The target is a GCN5-related N-acetyltransferase from Cyanophyceae.

Target sequence: MLQVTYKTNLDNVDWHQMKSVLRADAFDNGRSHAQLKKSFENSYATCIAYADNQIIGTARVLSDGVCNAYIVDVWTLTIYRRQGIARTMMQIILEKLKGQHVYLTQVASYLFTAQDRLMANS

Starting antibody Fv, numbered sequentially along each chain: VH: EVQLEESGPELVRPGTSVKISCKASGYIFIMDIFGWVKQRPGHGFEWIGDIDFIEMEITNNEKFRGKAILTADTSSSTAYMQLSSLTSEDSAVYFCARDVDDDGTMEYWGQGTSVTVSS VL: DIVLTQAAFSNPVTLGASASISCRSSKSLSHSKGITIRYWYLQKPGQSPQLLIYQSPGGESGAPDRFSGSGSGTDFTLRISRVEAEDVGVYYCAQMLQATFTFGGGTKLEIK

A model of the two together, with the target as the first chain:
Amino acid sequence: MLQVTYKTNLDNVDWHQMKSVLRADAFDNGRSHAQLKKSFENSYATCIAYADNQIIGTARVLSDGVCNAYIVDVWTLTIYRRQGIARTMMQIILEKLKGQHVYLTQVASYLFTAQDRLMANS
Amino acid sequence: EVQLEESGPELVRPGTSVKISCKASGYIFIMDIFGWVKQRPGHGFEWIGDIDFIEMEITNNEKFRGKAILTADTSSSTAYMQLSSLTSEDSAVYFCARDVDDDGTMEYWGQGTSVTVSS
Amino acid sequence: DIVLTQAAFSNPVTLGASASISCRSSKSLSHSKGITIRYWYLQKPGQSPQLLIYQSPGGESGAPDRFSGSGSGTDFTLRISRVEAEDVGVYYCAQMLQATFTFGGGTKLEIK
């Protein structure tokens, strides 16, 4: 039975493993493990998904904590895609962004409030 | 409530292209994954591909590479599928479907768009 | 590539009886890279498909109590208890693995 753990702190993250799995899954943009660590440490919010001790998903947020939030580095390991992982990471992240305007930098810029409409019937 | 409305039936000639739309009623269109499925009588369903706005991924069935192009217009909450170089084998009902939970559970389906390719 | 095989027809059933619909995968659905999720859909004439039940390694989820899924490996079955007139239609098994989907050919349930 697959159990996915979601962590929003960076305690005990294996940055070498993160670099390796991102490269193997073609999500690597050339950052070293040290640069990945710096990127995540400088984020307003983070979410890392694990299966056992393997990193299988990431998401992080650039924000001033007040008005605008940019969700970046959204990734799920290909063999684990379409199992609710990205959605769960997003639900966790959006809870921390209530009251802010949220942008996904991987699509054309647009504005929406951090709502839980994706979680409930309208 | 979220609903998916597909564009109307198409009667088209071989060798042409057609673009099918799927309009979603909702405020957060890009937090979804939209899939497209082909149904011909006697053939059941064939998955064409989907567009995932959370991870910015388009996944295509290799059978439809070069045949189907998936796009979207987020300002109008509309997903599109363009079929090119139409042949009689492309005559089918095409459904859009929405995977709200990111787990392949297609709980919301459009009404289907009939495409008829005739010479 | 994985092929899902279903018989085109189930035996006709009387109202109130139980029915079973089988689906067989061309390859074992266990422990390759990734997680396999299985689905059952009902399509009534002239309608869009409706999801009935799905099963993942984390558990099983089904909408109505009358529908249940079972099986492992290459074989899996949808069981319908107390068949109603509204259950008439074509039942499709489906599978998702590594974000790709495969559908069975469909099994028509008929009431005699």
């Amino acid at each position: 039975m697959l159990q996915v753990t979601y962590k929003t702190n960076l305690d005990n993250v294996d940055w070498h493993q993160m670099k390796s799995v991102l490269r193997a899954d073609a999500f690597d943009n050339g950052r070293s493990h040290a640069q990945l660590k710096k990127s995540f440490e400088n984020s307003y919010a983070t979410c890392i998904a694990y299966a056992d001790n393997q990193i299988i998903g990431t998401a992080r947020v650039l924000s001033d904590g007040v008005c605008n939030a940019y969700i970046v580095d959204v990734w799920t390991l290909t063999i684990y895609r379409r199992q609710g992982i990205a959605r769960t990471m997003m639900q966790i992240i959006l809870e921390k962004l209530k009251g802010q305007h949220v942008y996904l930098t991987q699509v054309a810029s647009y504005l929406f409030t951090a709502q839980d409409r994706l979680m409930a019937n309208s | 409530e979220v609903q998916l409305e597909e564009s109307g039936p198409e009667l088209v000639r071989p060798g042409t292209s057609v673009k099918i739309s799927c309009k979603a009623s909702g405020y957060i269109f890009i937090m979804d994954i939209f899939g497209w499925v082909k149904q011909r009588p006697g053939h059941g369903f064939e998955w064409i591909g989907d567009i995932d706005f959370i991870e910015m991924e388009i996944t295509n069935n290799e059978k439809f590479r070069g045949k189907a192009i998936l796009t979207a217009d987020t300002s109008s909450s509309t997903a599109y599928m363009q079929l090119s170089s139409l042949t009689s084998e492309d005559s089918a009902v095409y459904f859009c479907a929405r995977d709200v939970d990111d787990d392949g559970t297609m709980e919301y389906w459009g009404q289907g768009t009939s495409v008829t390719v005739s010479s | 590539d994985i092929v899902l095989t279903q018989a085109a027809f189930s035996n006709p059933v009387t109202l109130g009886a139980s029915a079973s619909i089988s689906c067989r995968s061309s390859k074992s659905l266990s422990h390759s890279k990734g997680i396999t999720i299985r689905y059952w859909y009902l399509q009534k004439p002239g309608q869009s498909p409706q999801l009935l039940i799905y099963q993942s390694p984390g558990g099983e989820s089904g909408a109505p109590d009358r529908f249940s899924g079972s099986g492992s490996g290459t074989d899996f079955t949808l069981r319908i208890s107390r068949v109603e007139a509204e259950d008439v239609g074509v039942y499709y098994c489906a599978q998702m693995l590594q974000a790709t989907f495969t559908f069975g050919g469909g099994t028509k349930l008929e009431i005699k």

Every structure and outcome here is a computed prediction, and none comes from measurement.

## Heavy-chain T59I with light-chain I35N

Is this mutant predicted to outperform the starting design, our first incumbent, at binding? No, they perform alike, and neither change is kept. Heavy-chain Thr59 hydrogen-bonds to target Arg81, which isoleucine only grazes. Light-chain Ile35 rests against target Leu2, Tyr80 and Gln83, while asparagine instead hydrogen-bonds to Gln83. The pose shifts and heavy-chain Glu57 gains a salt bridge to target Arg81, so gains may offset losses.

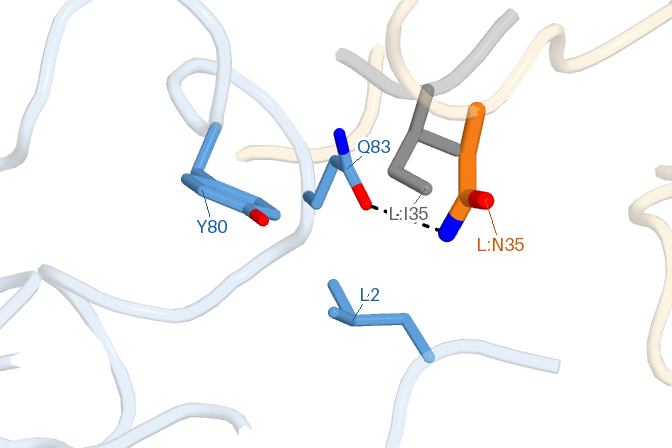
Light-chain I35N, with the old side chain in gray, the new one in orange, and target Leu2, Tyr80 and Gln83 in blue. The close-ups each come from a single predicted structure, whose polar contacts are dashed; the text follows the consensus of the predictions, so the two can differ.

## Heavy-chain M31L

Is the M31L mutant predicted to bind worse than the incumbent? No, they are comparable, and Met31 stays. In CDR-H1, methionine lies against target Met90, whereas leucine only brushes target Leu94. The lighter contact carries no evident cost.

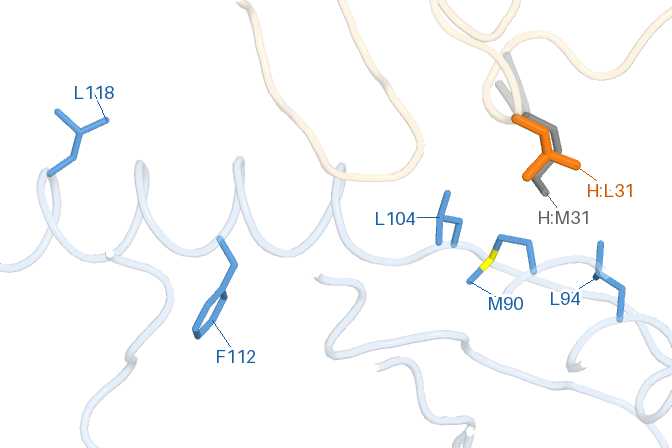
Heavy-chain M31L beside target Met90, Leu94 and Leu104.

## Heavy-chain D50G with light-chain I35V

Are these changes expected to enhance or reduce affinity? They are expected to reduce it sharply, and both are dropped. In the incumbent, heavy-chain Asp50 forms a salt bridge with target Arg82, and light-chain Ile35 meets target Leu2, Tyr80 and Gln83. The mutant cannot be placed reliably on the target. Removing Arg82's charged partner seems a likelier cause than trimming isoleucine to valine, but neither change is tested alone.

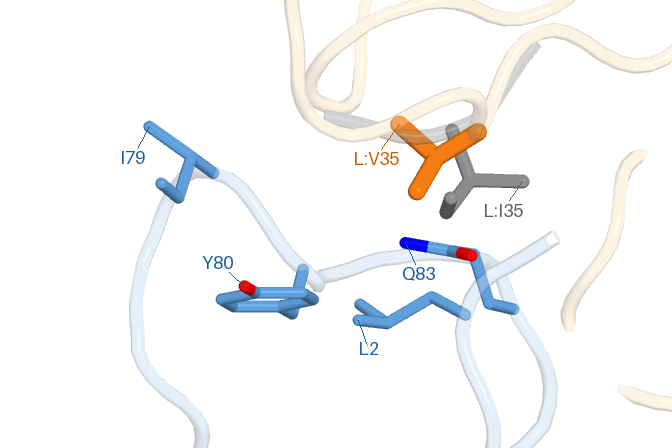
Light-chain I35V with target Leu2, Ile79, Tyr80 and Gln83.

## Light-chain M96F

Does the M96F mutant beat the incumbent in predicted binding? No, it underperforms, so Met96 remains. This CDR-L3 methionine sits against target Arg82. A rigid ring may fit poorly where a flexible chain can adapt, though the mutant's pose is too uncertain to show this.

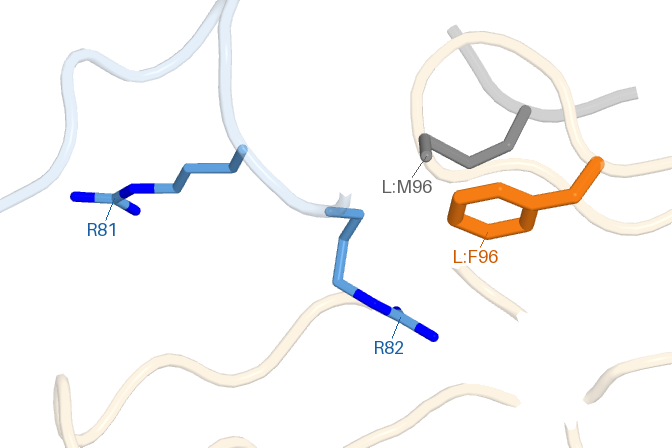
Light-chain M96F with target Arg81 and Arg82.

## Heavy-chain V100Y and Y108E

Is modelled binding worse with V100Y and Y108E together? No, it is comparable, and the incumbent stands. Heavy-chain position 100 hydrogen-bonds to target Arg87 through its backbone, so tyrosine can keep that bond while adding packing against the arginine. Neither residue at heavy-chain position 108 makes lasting contact with the target. The pose shifts and heavy-chain Glu57 loses its packing against target Arg81, which may cancel any gain.

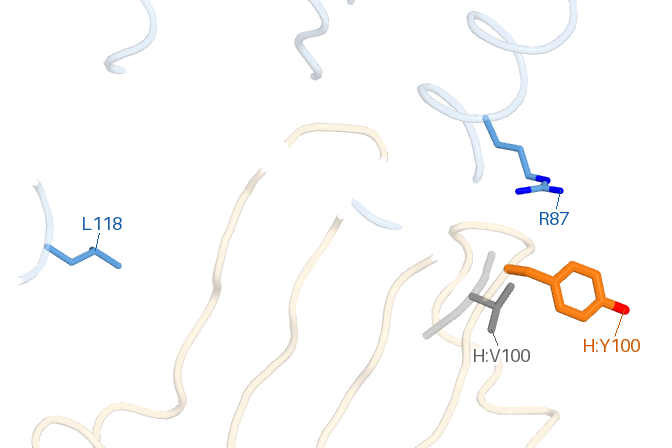
Heavy-chain V100Y near target Arg87 and Leu118.

## Heavy-chain I28L

Should we expect I28L to raise or lower affinity? The prediction is neither, and Ile28 is retained. Isoleucine skims target Arg117, while leucine settles against target Tyr110 and Met119. The contacts do not explain why this fuller packing brings no benefit.

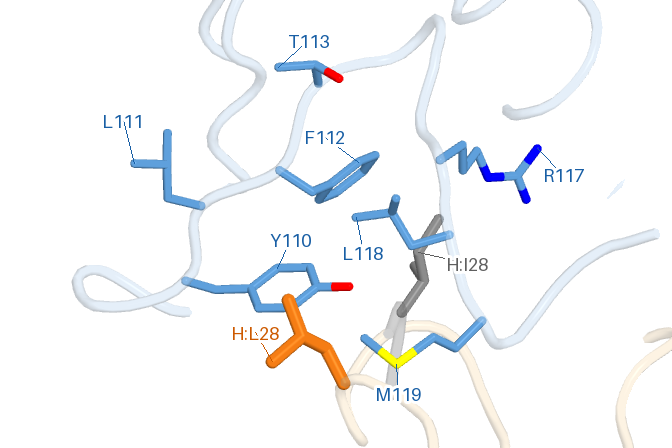
Heavy-chain I28L among target residues including Tyr110, Arg117 and Met119.

## Heavy-chain D32Y

Is the D32Y mutant predicted to outperform the incumbent at binding? Yes, by a wide margin, and it becomes the incumbent. Asp32 in CDR-H1 has no stable partner on the target, but tyrosine lies against target Arg87. An aromatic ring offers a broad surface that suits arginine's flat, charged end.

The pose also shifts. Heavy-chain Met31 gains packing against target Leu94, and heavy-chain Ile54 against target Arg87 and Met90. Meanwhile, heavy-chain Asp52 loses its salt bridge to target Arg81, and heavy-chain Glu55 loses its packing against target Thr76 and its hydrogen bond to that residue's backbone. The closer fit along the helix bearing Arg87 apparently outweighs these losses.

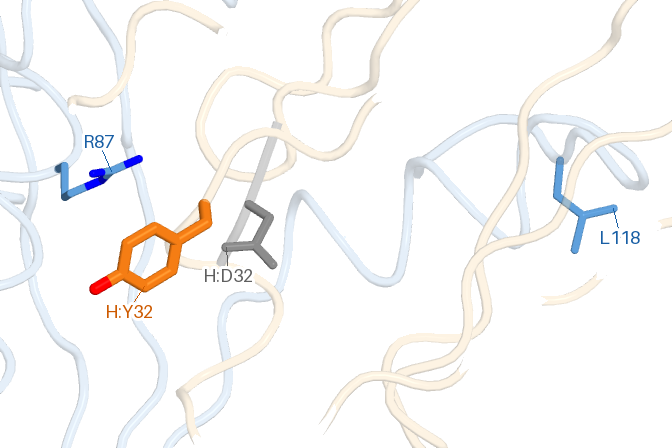
Heavy-chain D32Y near target Arg87 and Leu118.

## Heavy-chain M56Y

Is the M56Y mutant a worse predicted binder than the incumbent, which now carries D32Y? No, they are about level, and the change is set aside. Methionine in CDR-H2 contacts target Gln106, Val107 and Tyr110. Tyrosine keeps only Gln106 and Val107, suggesting that the Tyr110 contact matters little.

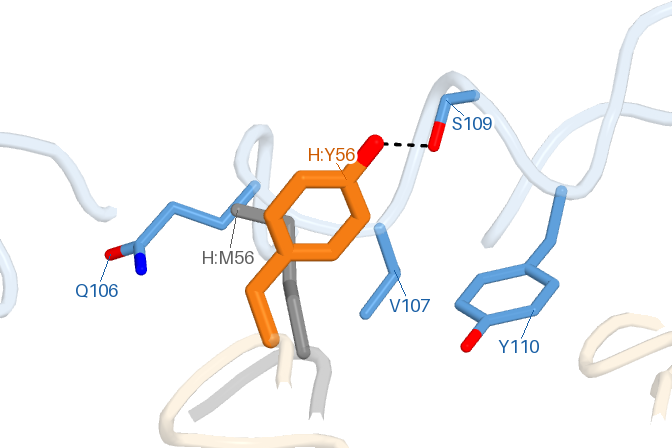
Heavy-chain M56Y beside target Gln106, Val107, Ser109 and Tyr110.

## Heavy-chain I54P

Is I54P expected to strengthen or weaken binding? It is expected to weaken it greatly, so Ile54 stays. The isoleucine nestles against target Ala86, Arg87 and Met90, and its backbone hydrogen-bonds to target Gln106. No dependable pose emerges for the mutant. Proline restricts the backbone and lacks an amide hydrogen, so it may distort CDR-H2 as well as remove packing.

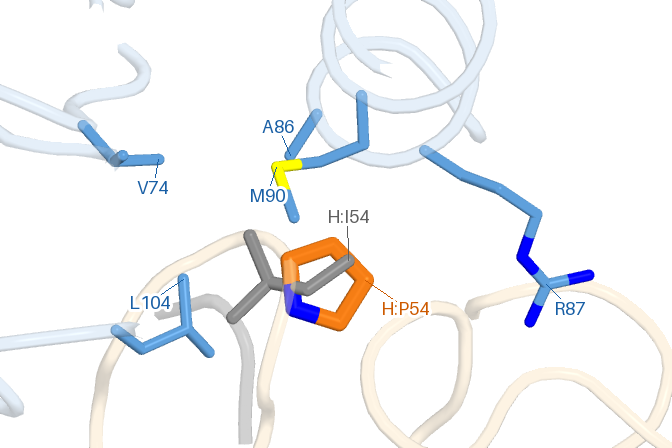
Heavy-chain I54P with target residues including Ala86, Arg87 and Met90.

## Light-chain I37V

Does the I37V mutant surpass the incumbent in computed binding? No, they perform alike, and the change is not kept. Neither side chain at this CDR-L1 position consistently touches the target, which fits the neutral result.

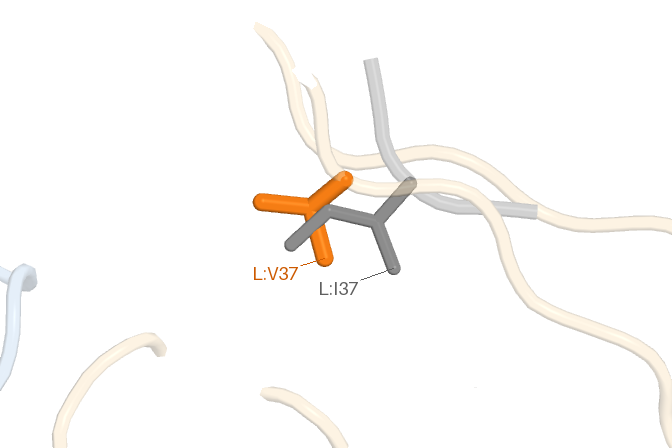
Light-chain I37V, with no target residue close enough to draw.

## Heavy-chain I33V and D102N

Is this double mutant predicted to bind worse than the incumbent? Yes, and both changes are discarded. Heavy-chain Val33 still meets target Arg82, as isoleucine does. Heavy-chain Asp102 lies against target Gly84 and Arg87 and forms a salt bridge with the latter, while asparagine keeps only the Arg87 packing.

As the pose shifts, heavy-chain Asp101 replaces Asp99 in a salt bridge to target Arg87, and heavy-chain Asp103 loses its backbone hydrogen bond to target Arg82. Losing Asp102's charge is a plausible cause, although I33V may contribute.

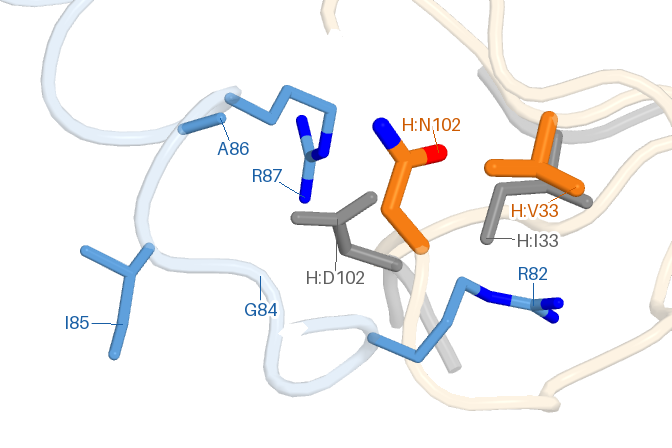
Heavy-chain D102N and I33V with target residues including Arg82, Gly84 and Arg87.

## Heavy-chain D102I

Is D102I expected to enhance or reduce affinity? It is expected to reduce it, and the incumbent holds. Isoleucine gives up aspartate's packing and salt bridge, making only glancing contact with target Arg82, Gln83, Gly84 and Arg87. Heavy-chain Asp101 gains a backbone hydrogen bond to target Arg87, while heavy-chain Asp103 loses its own to target Arg82. A hydrocarbon side chain seems a poor substitute for an acid beside this arginine.

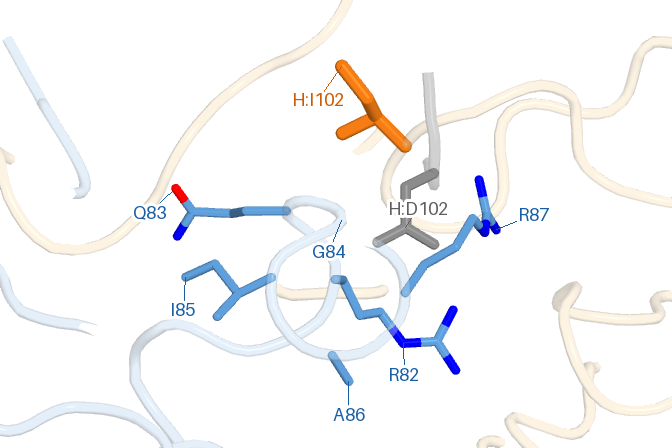
Heavy-chain D102I beside the target stretch from Arg82 to Arg87.

## Heavy-chain E55L

Is the E55L mutant predicted to bind better than the incumbent? Yes, it outperforms it, and E55L joins D32Y in the new incumbent. Glutamate hydrogen-bonds to target Thr76, forms a salt bridge with Arg81, and touches Arg81 and Ala86. Leucine exchanges the polar bonds for packing against target Trp75, Thr76, Arg81 and Ala86.

Heavy-chain Glu57 picks up a salt bridge to target Arg81, though heavy-chain Asp103 loses its backbone hydrogen bond to target Arg82. The gain may come from covering a partly nonpolar patch while a neighboring acid takes over the charge pairing.

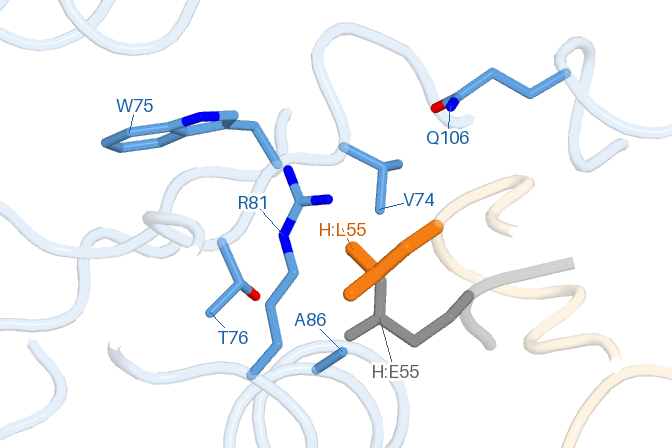
Heavy-chain E55L among target residues including Trp75, Thr76, Arg81 and Ala86.

## Heavy-chain D102T

Is the D102T mutant worse than the incumbent in modelled binding? Yes, far worse, so Asp102 remains. Threonine still lies against target Gly84 and Arg87, but lacks aspartate's salt bridge to Arg87 and its hydrogen bond to that residue's backbone. Heavy-chain Val100 also loses its backbone hydrogen bond to this arginine, while heavy-chain Met31 gains packing against it. The asparagine, isoleucine and threonine mutants all lose ground, which points to a need for negative charge here.

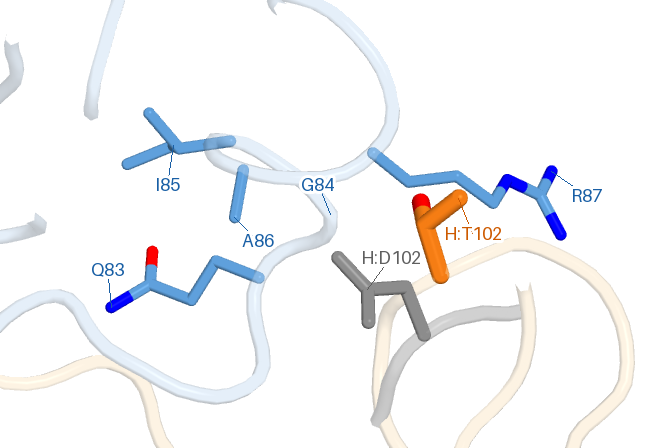
Heavy-chain D102T beside the target stretch from Gln83 to Arg87.

## Heavy-chain M56G and D103N

Are M56G and D103N together expected to raise or lower affinity? They are expected to raise it, and both are kept. Heavy-chain Met56 rests against target Gln106 and Val107, whereas glycine scarcely reaches Gln106. Heavy-chain Asp103 only grazes target Arg82, whereas asparagine packs against it. Glycine may let CDR-H2 relax, or asparagine may seat CDR-H3 better, but their contributions cannot be separated.

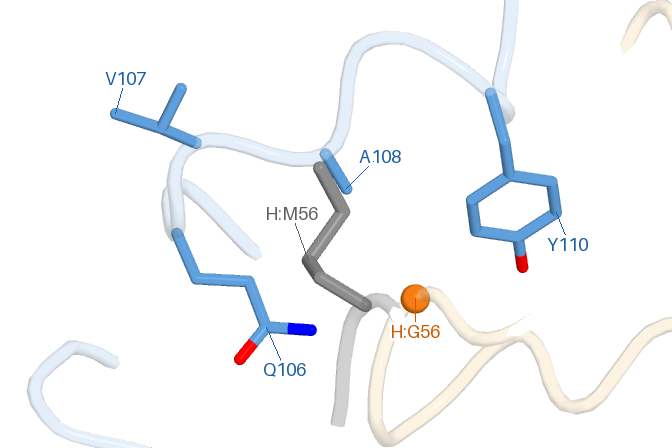
Heavy-chain M56G beside target Gln106, Val107, Ala108 and Tyr110.

## What this target wants from a binder

The best design overall carries heavy-chain D32Y, E55L, M56G and D103N with an unchanged light chain. It is predicted to bind far better than the start, and its interface is modelled with confidence.

Final sequence: VH: EVQLEESGPELVRPGTSVKISCKASGYIFIMYIFGWVKQRPGHGFEWIGDIDFILGEITNNEKFRGKAILTADTSSSTAYMQLSSLTSEDSAVYFCARDVDDNGTMEYWGQGTSVTVSS VL: DIVLTQAAFSNPVTLGASASISCRSSKSLSHSKGITIRYWYLQKPGQSPQLLIYQSPGGESGAPDRFSGSGSGTDFTLRISRVEAEDVGVYYCAQMLQATFTFGGGTKLEIK

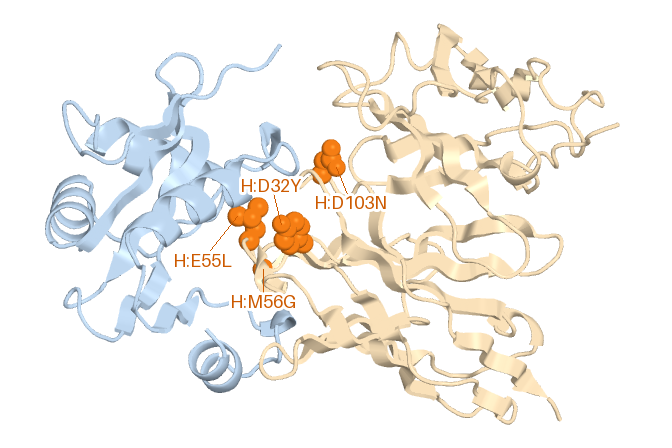
The whole final complex, with the target in pale blue, the binder in pale orange, and side chains that differ from the start as orange spheres.

The predictions favor surrounding the target's arginines with both acids and packing surfaces. Target Arg87 takes an aromatic ring from heavy-chain Tyr32 and salt bridges from heavy-chain Asp99 and Asp102. Target Arg82 pairs with heavy-chain Asp50 and is flanked by heavy-chain Ile33 and Asn103 and light-chain Ala99. Target Arg81 pairs with heavy-chain Glu57.

Alongside these charges, the predictions favor hydrophobic side chains: heavy-chain Met31 and Ile54 against the target helix around Met90, and heavy-chain Leu55 against target Trp75, Thr76 and Ala86. Heavy-chain Gly56 and Asn103 are supported only as a pair.

They argue against removing the acid at heavy-chain position 102 and, less certainly, at 50. They also disfavor proline at heavy-chain position 54 and phenylalanine at light-chain position 96. Extra packing does not always pay, since leucine at heavy-chain position 28 adds contact without improving predicted binding.